This site on cobalt-precorrin-6Y C(15)-methyltransferase mixes exposed hydrophobic side chains with charged residues and loop backbone. A binder has to cover the greasy patches while compensating any polar groups it takes away from water. All structures and binding effects described here come from a prediction model, not from experiments.

Target sequence: MRDSEFIRAKVPMTKEEVRAISLDKLELHRAKRMLDVGSGTGSVTIQAARTYPELEVVAVERNEDAVALTQENIQHFGCHNVRLHQGLAPIELEGSFDAIFVGGTGGNMQEIFDWCAQLMEPGGRLVLNFILLENALEAAQIAEQMDWEDLEIVSIQASRWTAIGKGHYFKPQNPTIIVSCKKKEREAN

Starting minibinder, 65 residues: QLVLTPEQMELIEEVLKEDVEEFMEEMEGQGDDGDEEELEAFMEQFMQNLQMNVQQILQAFQAQQ

The two are predicted to dock like this:
């Protein structure tokens, strides 16, 4: 989905190229239930829900304006497989998840990882987005300490062909760092 | 050596204004803990991206001559 399809306000949104790559790393074709932590505009939630109609998507957002915006976008796109919760993660949620996306943690990284681990099915995918390298490195260190598997870190920078005067140029976006990993499979003897 | 017309200056100013507005939105989304080192890192990354953006615009204007 293009960024321009979403209703926007003063709420951060995952850019469309980063969002597409992040959703791919979640391996949603294998998932039954996804958690979106810090839904913002709802772009990740909605794109997941529309791409995979059988997927249940649970979104959590603390900011009242962002909750309202996510709800507005859910209604605009007619998504029936989405549940939205207002709250500051960690919060209590029913059941477990096969995929979790985290758009930002605000400096409570260990607490978010502990919460994700409790909610995640063995073999489930965790994907986090960061702008700052230091935060991505902290996430990677915690993932290793907690024995998350298949740790991958990529930095994505897109440039969009943009009109200026009578011509065009490639306008560079700020890079986004994508950290992805898998919860350890259940050990069998 | 590139000399900018008043129209080209206005186009650059409009792009810079848009970039600053987007940066301020991203700063609001990254948290508000007042960590000076994180804020400095965000500013440096923004300044590098801004310089790259301006350089690309100047090259586009030069190619239009």
């Amino acid at each position: 989905m293009r960024d321009s399809e979403f209703i926007r306000a003063k709420v951060p949104m995952t850019k469309e190229e980063v969002r597409a790559i992040s959703l791919d790393k979640l391996e949603l074709h294998r998932a039954k239930r996804m958690l979106d932590v810090g839904s913002g505009t709802g772009s990740v939630t909605i794109q997941a829900a529309r791409t995979y109609p059988e997927l249940e998507v649970v979104a959590v957002e603390r900011n009242e304006d962002a909750v309202a915006l996510t709800q507005e976008n859910i209604q605009h796109f007619g998504c029936h497989n989405v549940r939205l919760h207002q709250g500051l993660a960690p919060i209590e949620l029913e059941g477990s998840f096969d995929a979790i996306f985290v758009g930002g943690t605000g400096g409570n990284m260990q607490e978010i990882f502990d919460w994700c681990a409790q909610l995640m099915e063995p073999g489930g995918r965790l994907v986090l987005n960061f702008i700052l390298l230091e935060n991505a490195l902290e996430a990677a260190q915690i993932a290793e300490q907690m024995d998350w598997e298949d740790l991958e870190i990529v930095s994505i920078q897109a440039s969009r062909w943009t009109a200026i005067g009578k011509g065009h140029y490639f306008k560079p976006q700020n890079p986004t760092i994508i950290v992805s990993c898998k919860k350890k499979e259940r050990e069998a003897n | 050596q590139l000399v900018l017309t008043p129209e080209q200056m206005e186009l650059i100013e409009e792009v810079l204004k848009e970039d600053v507005e987007e940066f301020m939105e991203e700063m609001e989304g990254q948290g508000d803990d007042g960590d000076e080192e994180e804020l400095e890192a965000f500013m440096e990354q923004f300044m590098q991206n801004l310089q790259m953006n301006v350089q690309q615009i100047l090259q586009a204007f030069q190619a239009q001559q």

## Round 1: G29A/D33S/F42M

The starting design has no reliable placement on the target, so the old residues in helix 1, the connecting loop and helix 2 have no assignable contacts. Predicted binding stays about the same. The variant is no more settled, and the start remains the running best.

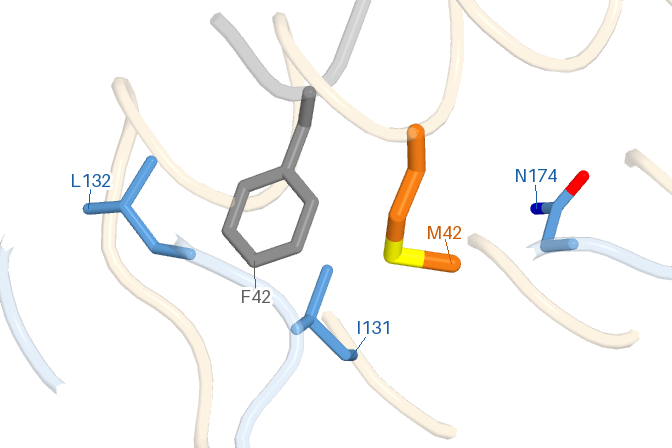
F42M near target I131, L132 and N174, with the old side chain gray, the new one orange and target residues blue. Only one of the repeated predictions is pictured each time, with dashes for its possible hydrogen bonds; the text counts only contacts that most of the models share.

## Round 2: L11E

A helix 1 leucine with no established partner becomes glutamate. The result is a predicted gain, and L11E is carried forward. E11 lies against target I164 and hydrogen-bonds to the backbone of G165. Its carboxylate probably helps locate the helix through a bond that leucine cannot form.

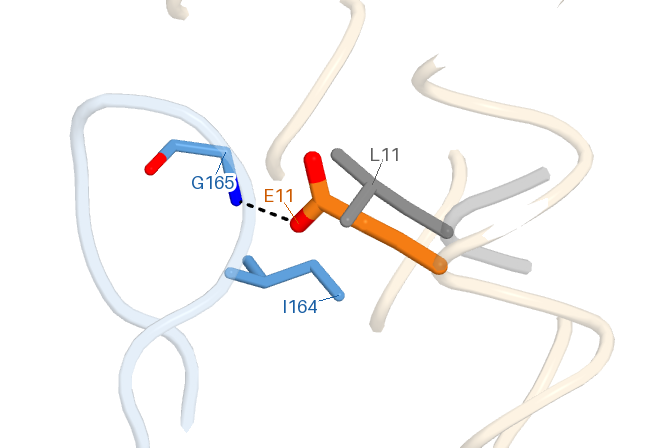
L11E beside target I164 and G165.

## Round 3: E26Y/G29S/F42W

Binder E26 contacts target I131 and hydrogen-bonds to N174, G29 grazes target P12, and F42 covers target I131 and L132. A large predicted loss follows, and the set is dropped. The binder no longer docks reliably. Crowding by two bigger rings near I131 is a plausible cause, as is losing the glutamate's bond.

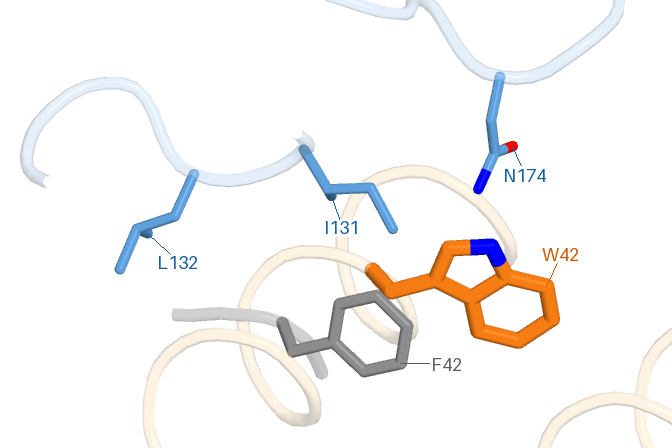
F42W with target I131, L132 and N174.

## Round 4: Q30Y

Q30, in helix 1, only brushes target R62 and I131. Tyrosine brings a predicted loss and is not kept. The binder's placement becomes uncertain, leaving no contacts to explain why.

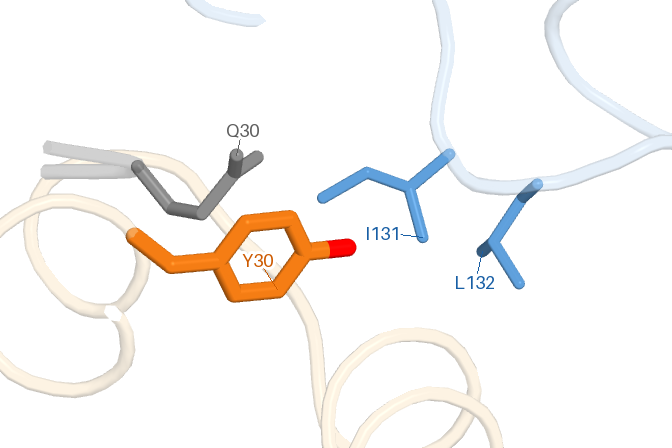
Q30Y near target I131 and L132.

## Round 5: N49F/N53H

On helix 2, N49 hydrogen-bonds to target N174, while N53 bonds to target Y169 and touches P172. Replacing both yields a large predicted gain and a new running best.

F49 spreads over target P172, Q173 and N174. H53 preserves the bond to target Y169 while resting against that ring, K171 and P172. Nearby binder residues add contacts, although D19 loses its salt bridge to target K171 and Q56 shifts from Y169 to P172. The two rings likely cover this proline-centered patch better than small amides do, but their shares cannot be separated.

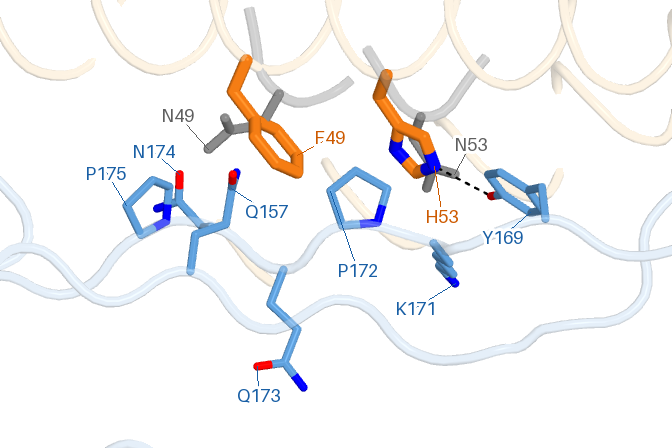
N49F/N53H with target Y169, K171, P172, Q173 and N174.

## Round 6: E25M/G29Y/Q30Y

These helix 1 residues make only glancing contact with the target: E25 with A9, K10 and P12, G29 with P12 and G104, and Q30 with T105, I131 and N135. Together the substitutions give a predicted gain and are retained.

M25 lies along target K10, V11 and P12. Both tyrosines also meet P12, with Y29 hydrogen-bonding to target E61 and Y30 reaching G104 and I131. Fuller coverage seems to outweigh polar bonds lost by binder E26 and E38. Q30Y was unfavorable alone, so either its effect depends on context or its companions offset its cost.

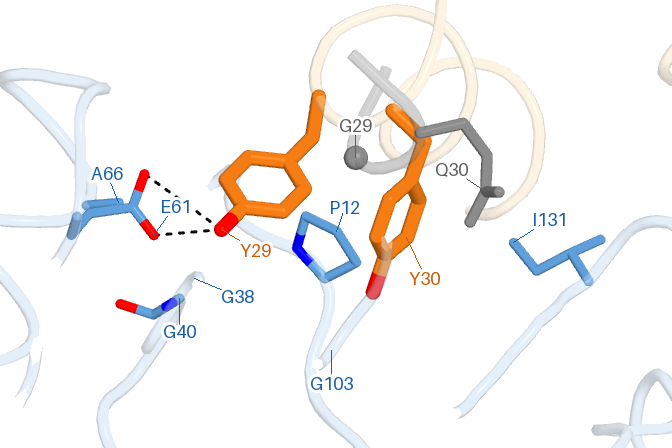
G29Y/Q30Y among target P12, G40, E61 and I131.

## Round 7: E11F/M25V/Q45W

E11 bonds to the backbone of target G165, M25 spans target K10 to P12, and Q45 bonds to the backbone of target I131 while touching L132. The predicted loss is large, so the running best stands.

F11 meets target I164 and Y169, V25 keeps methionine's partners, and W45 contacts target I131, L132, N174 and P175. Both backbone bonds disappear, however, and binder E26 and Y30 leave I131. Added hydrophobic contact apparently cannot repay these losses.

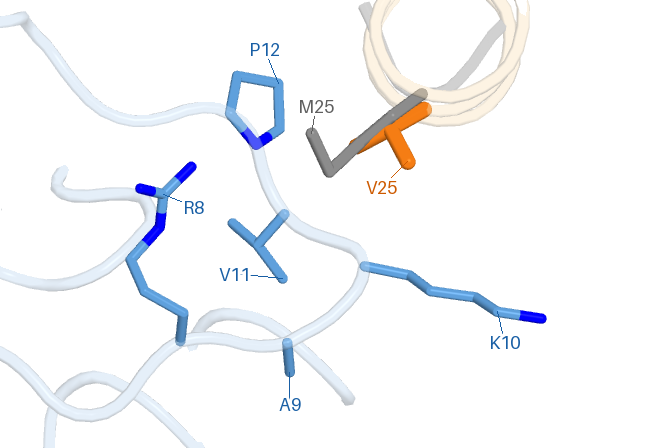
M25V alongside target K10, V11 and P12.

## Round 8: D32T/F49Y/I57Y/F61Y

Loop residue D32 has no lasting partner. F49 covers target P172 to N174, I57 touches target I164 and Y169, and F61 also meets I164. This set is discarded after a large predicted loss.

T32 stays free, Y57 keeps its partners, and Y49 adds a bond to the backbone of target P172. But Y61 disengages, and binder Q64 loses its backbone bonds to target I164 and K166. The added bulk and hydroxyls may unseat the end of helix 2.

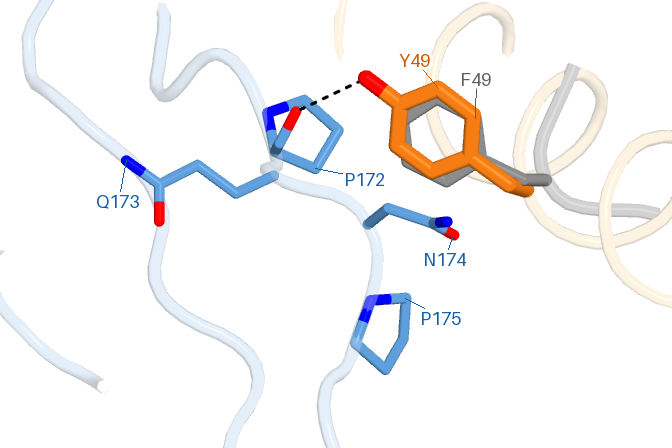
F49Y against target P172 through P175.

## Round 9: E22V/A60F

E22 forms a salt bridge with target K15, and A60 sits at the fringe of target I164, H168 and Y169. The pair produces a predicted loss and is set aside. F60 engages those residues and G167, but V22 contacts nothing steadily and binder Q64 again loses its backbone bonds. Either the missing charge pair or a displaced helix end could be responsible.

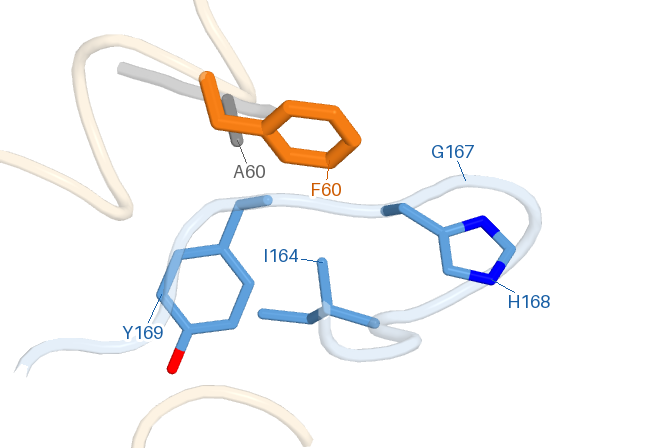
A60F beside target I164, G167, H168 and Y169.

## Round 10: E22D/M25F/Q45M

Here E22 pairs with target K15, M25 lines target K10 to P12, and Q45 bonds to the target's I131 backbone. A predicted loss leaves the running best unchanged. D22 loses the salt bridge, probably because it is too short. F25 retains only K10, and M45 touches target I131 and L132 without the hydrogen bond. Each change may contribute.

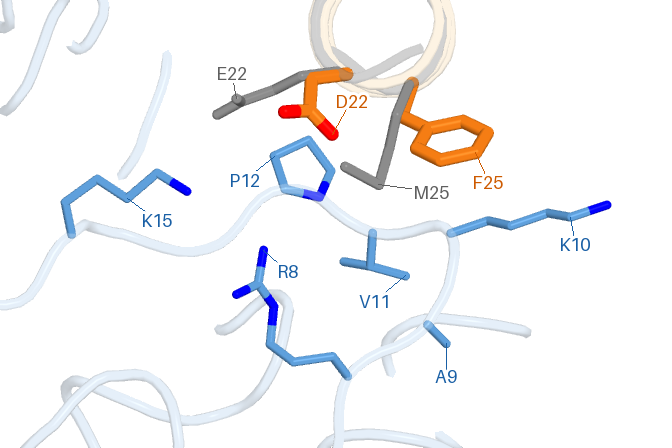
M25F and E22D with target K10, V11, P12 and K15.

## Round 11: G31F/A41L/F42Y/M52Y

G31, in the loop, has no regular contact. On helix 2, A41 touches target L132, F42 target I131 and L132, and M52 target P172. With a predicted gain, this variant becomes the running best.

F31 covers I131 and L132, L41 extends to target E134, and Y52 stays on P172. Y42 keeps its ring contacts and adds a hydrogen bond to target N174. Elsewhere, binder D33 pairs with target R62, and E38 regains a bond to target N135. Enclosing the hydrophobic pair while satisfying its polar rim likely explains the joint benefit.

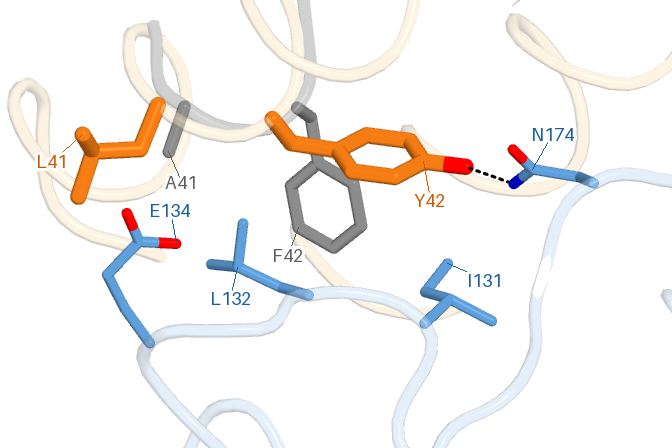
F42Y and A41L around target I131, L132, E134 and N174.

## Round 12: Q1G/D35S/Q45N

Q1 and D35 lack steady partners, whereas Q45 now bonds to the backbone of target I131 and L133 and touches L132. Predicted binding hardly moves, and nothing is carried forward. N45 still touches L132 and bonds to target N174, while binder Y42 loses its bond there, suggesting a roughly even exchange.

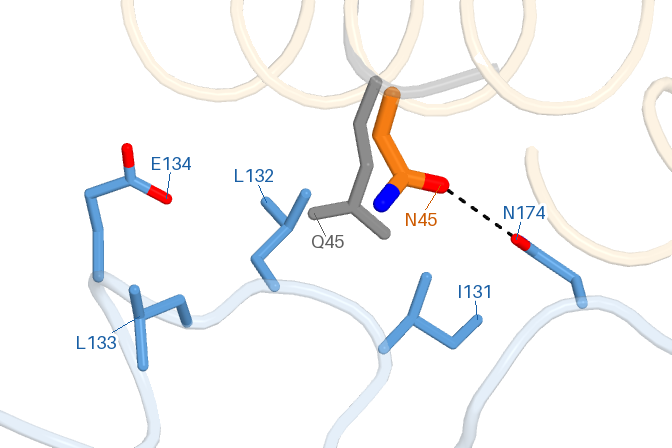
Q45N near target I131, L132, L133 and N174.

## Round 13: M25F/E38R/Y52H

M25 rests along target K10 to P12, E38 bonds to target N135, and Y52 sits on target P172. The prediction is essentially level, so the running best holds.

F25 contacts K10 and P12, and H52 keeps P172. R38 retains the N135 bond and adds contact with target L132, a backbone bond to E134 and a salt bridge to E138. Losing the bridge from binder D33 to target R62 may help cancel these additions.

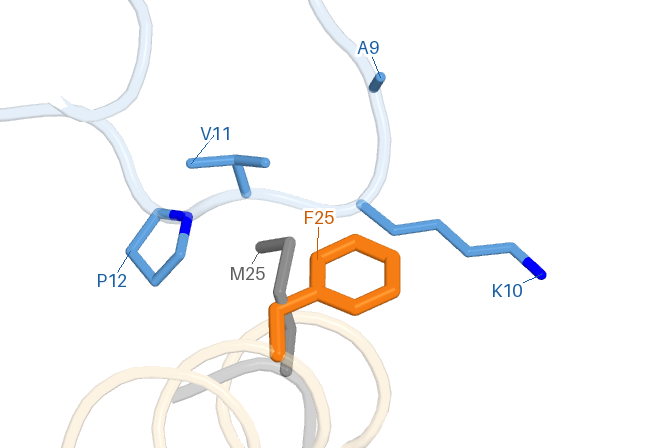
M25F next to target A9 through P12.

## Round 14: F23Y/Q51A

Neither F23 on helix 1 nor Q51 on helix 2 consistently touches the target. No clear predicted gain or loss emerges, and the pair is not adopted. The replacements also stay out of contact, which probably explains the indifference.

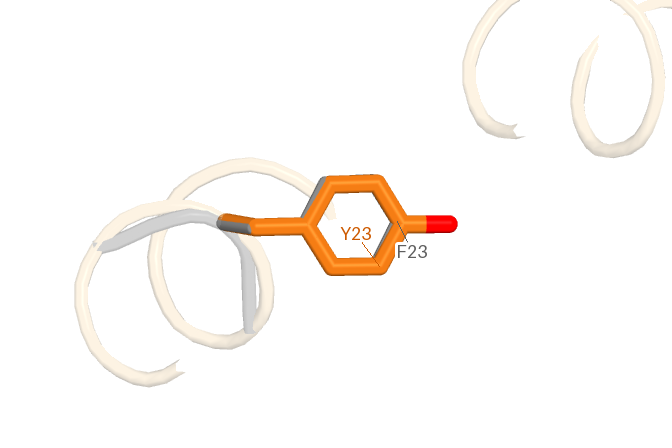
F23Y, with no target residue close enough to draw.

## Round 15: Q56L

Q56, on helix 2, leans on target Y169. Leucine leaves predicted binding about unchanged and is not taken up. L56 adds target P172 while binder Y30 loses target G104, possibly a balanced trade.

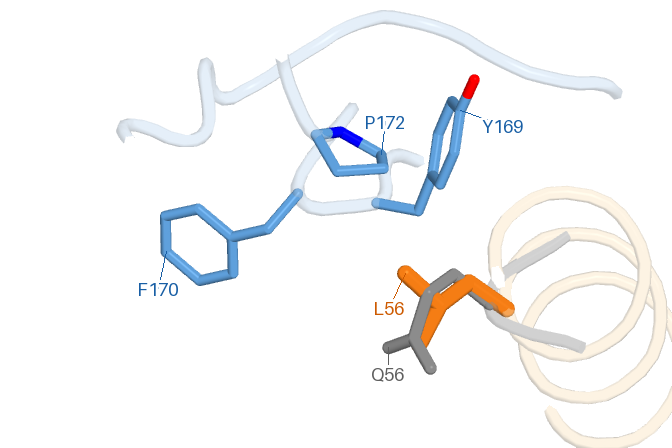
Q56L beside target Y169, F170 and P172.

## The resulting design

The overall best is the round 11 design, carrying L11E/E25M/G29Y/Q30Y/G31F/A41L/F42Y/N49F/M52Y/N53H. It shows a large predicted gain over the start and a confidently modelled interface.

Final sequence: QLVLTPEQMEEIEEVLKEDVEEFMMEMEYYFDDGDEEELELYMEQFMQFLQYHVQQILQAFQAQQ

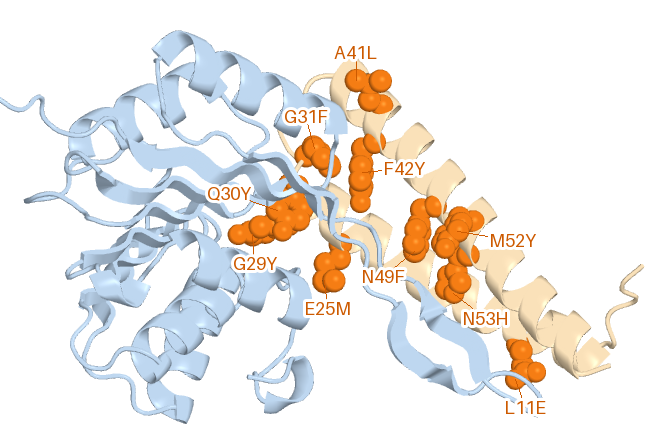
The final complex, with the target pale blue, the binder pale orange and side chains that differ from the start as orange spheres.

## What this target wants

The predictions favor broad side chains over three target patches, though the evidence comes mostly from grouped substitutions. Binder M25, Y29 and Y30 surround target P12; F31, L41 and Y42 cover target I131 and L132; and F49, Y52 and H53 gather on target P172. Rings that also hydrogen-bond suit binder positions 29, 42 and 53.

They also favor polar groups with enough reach: binder E11 for the backbone of target G165, E22 for target K15, an amide at position 45, and Q64 for the backbone of target I164 and K166. Near that loop, binder I57 and F61 are best left nonpolar, and A60 small.

The changes to avoid are those that accompany predicted losses: tryptophan at 42 or 45, shorter residues at 22, and added bulk that costs a backbone hydrogen bond.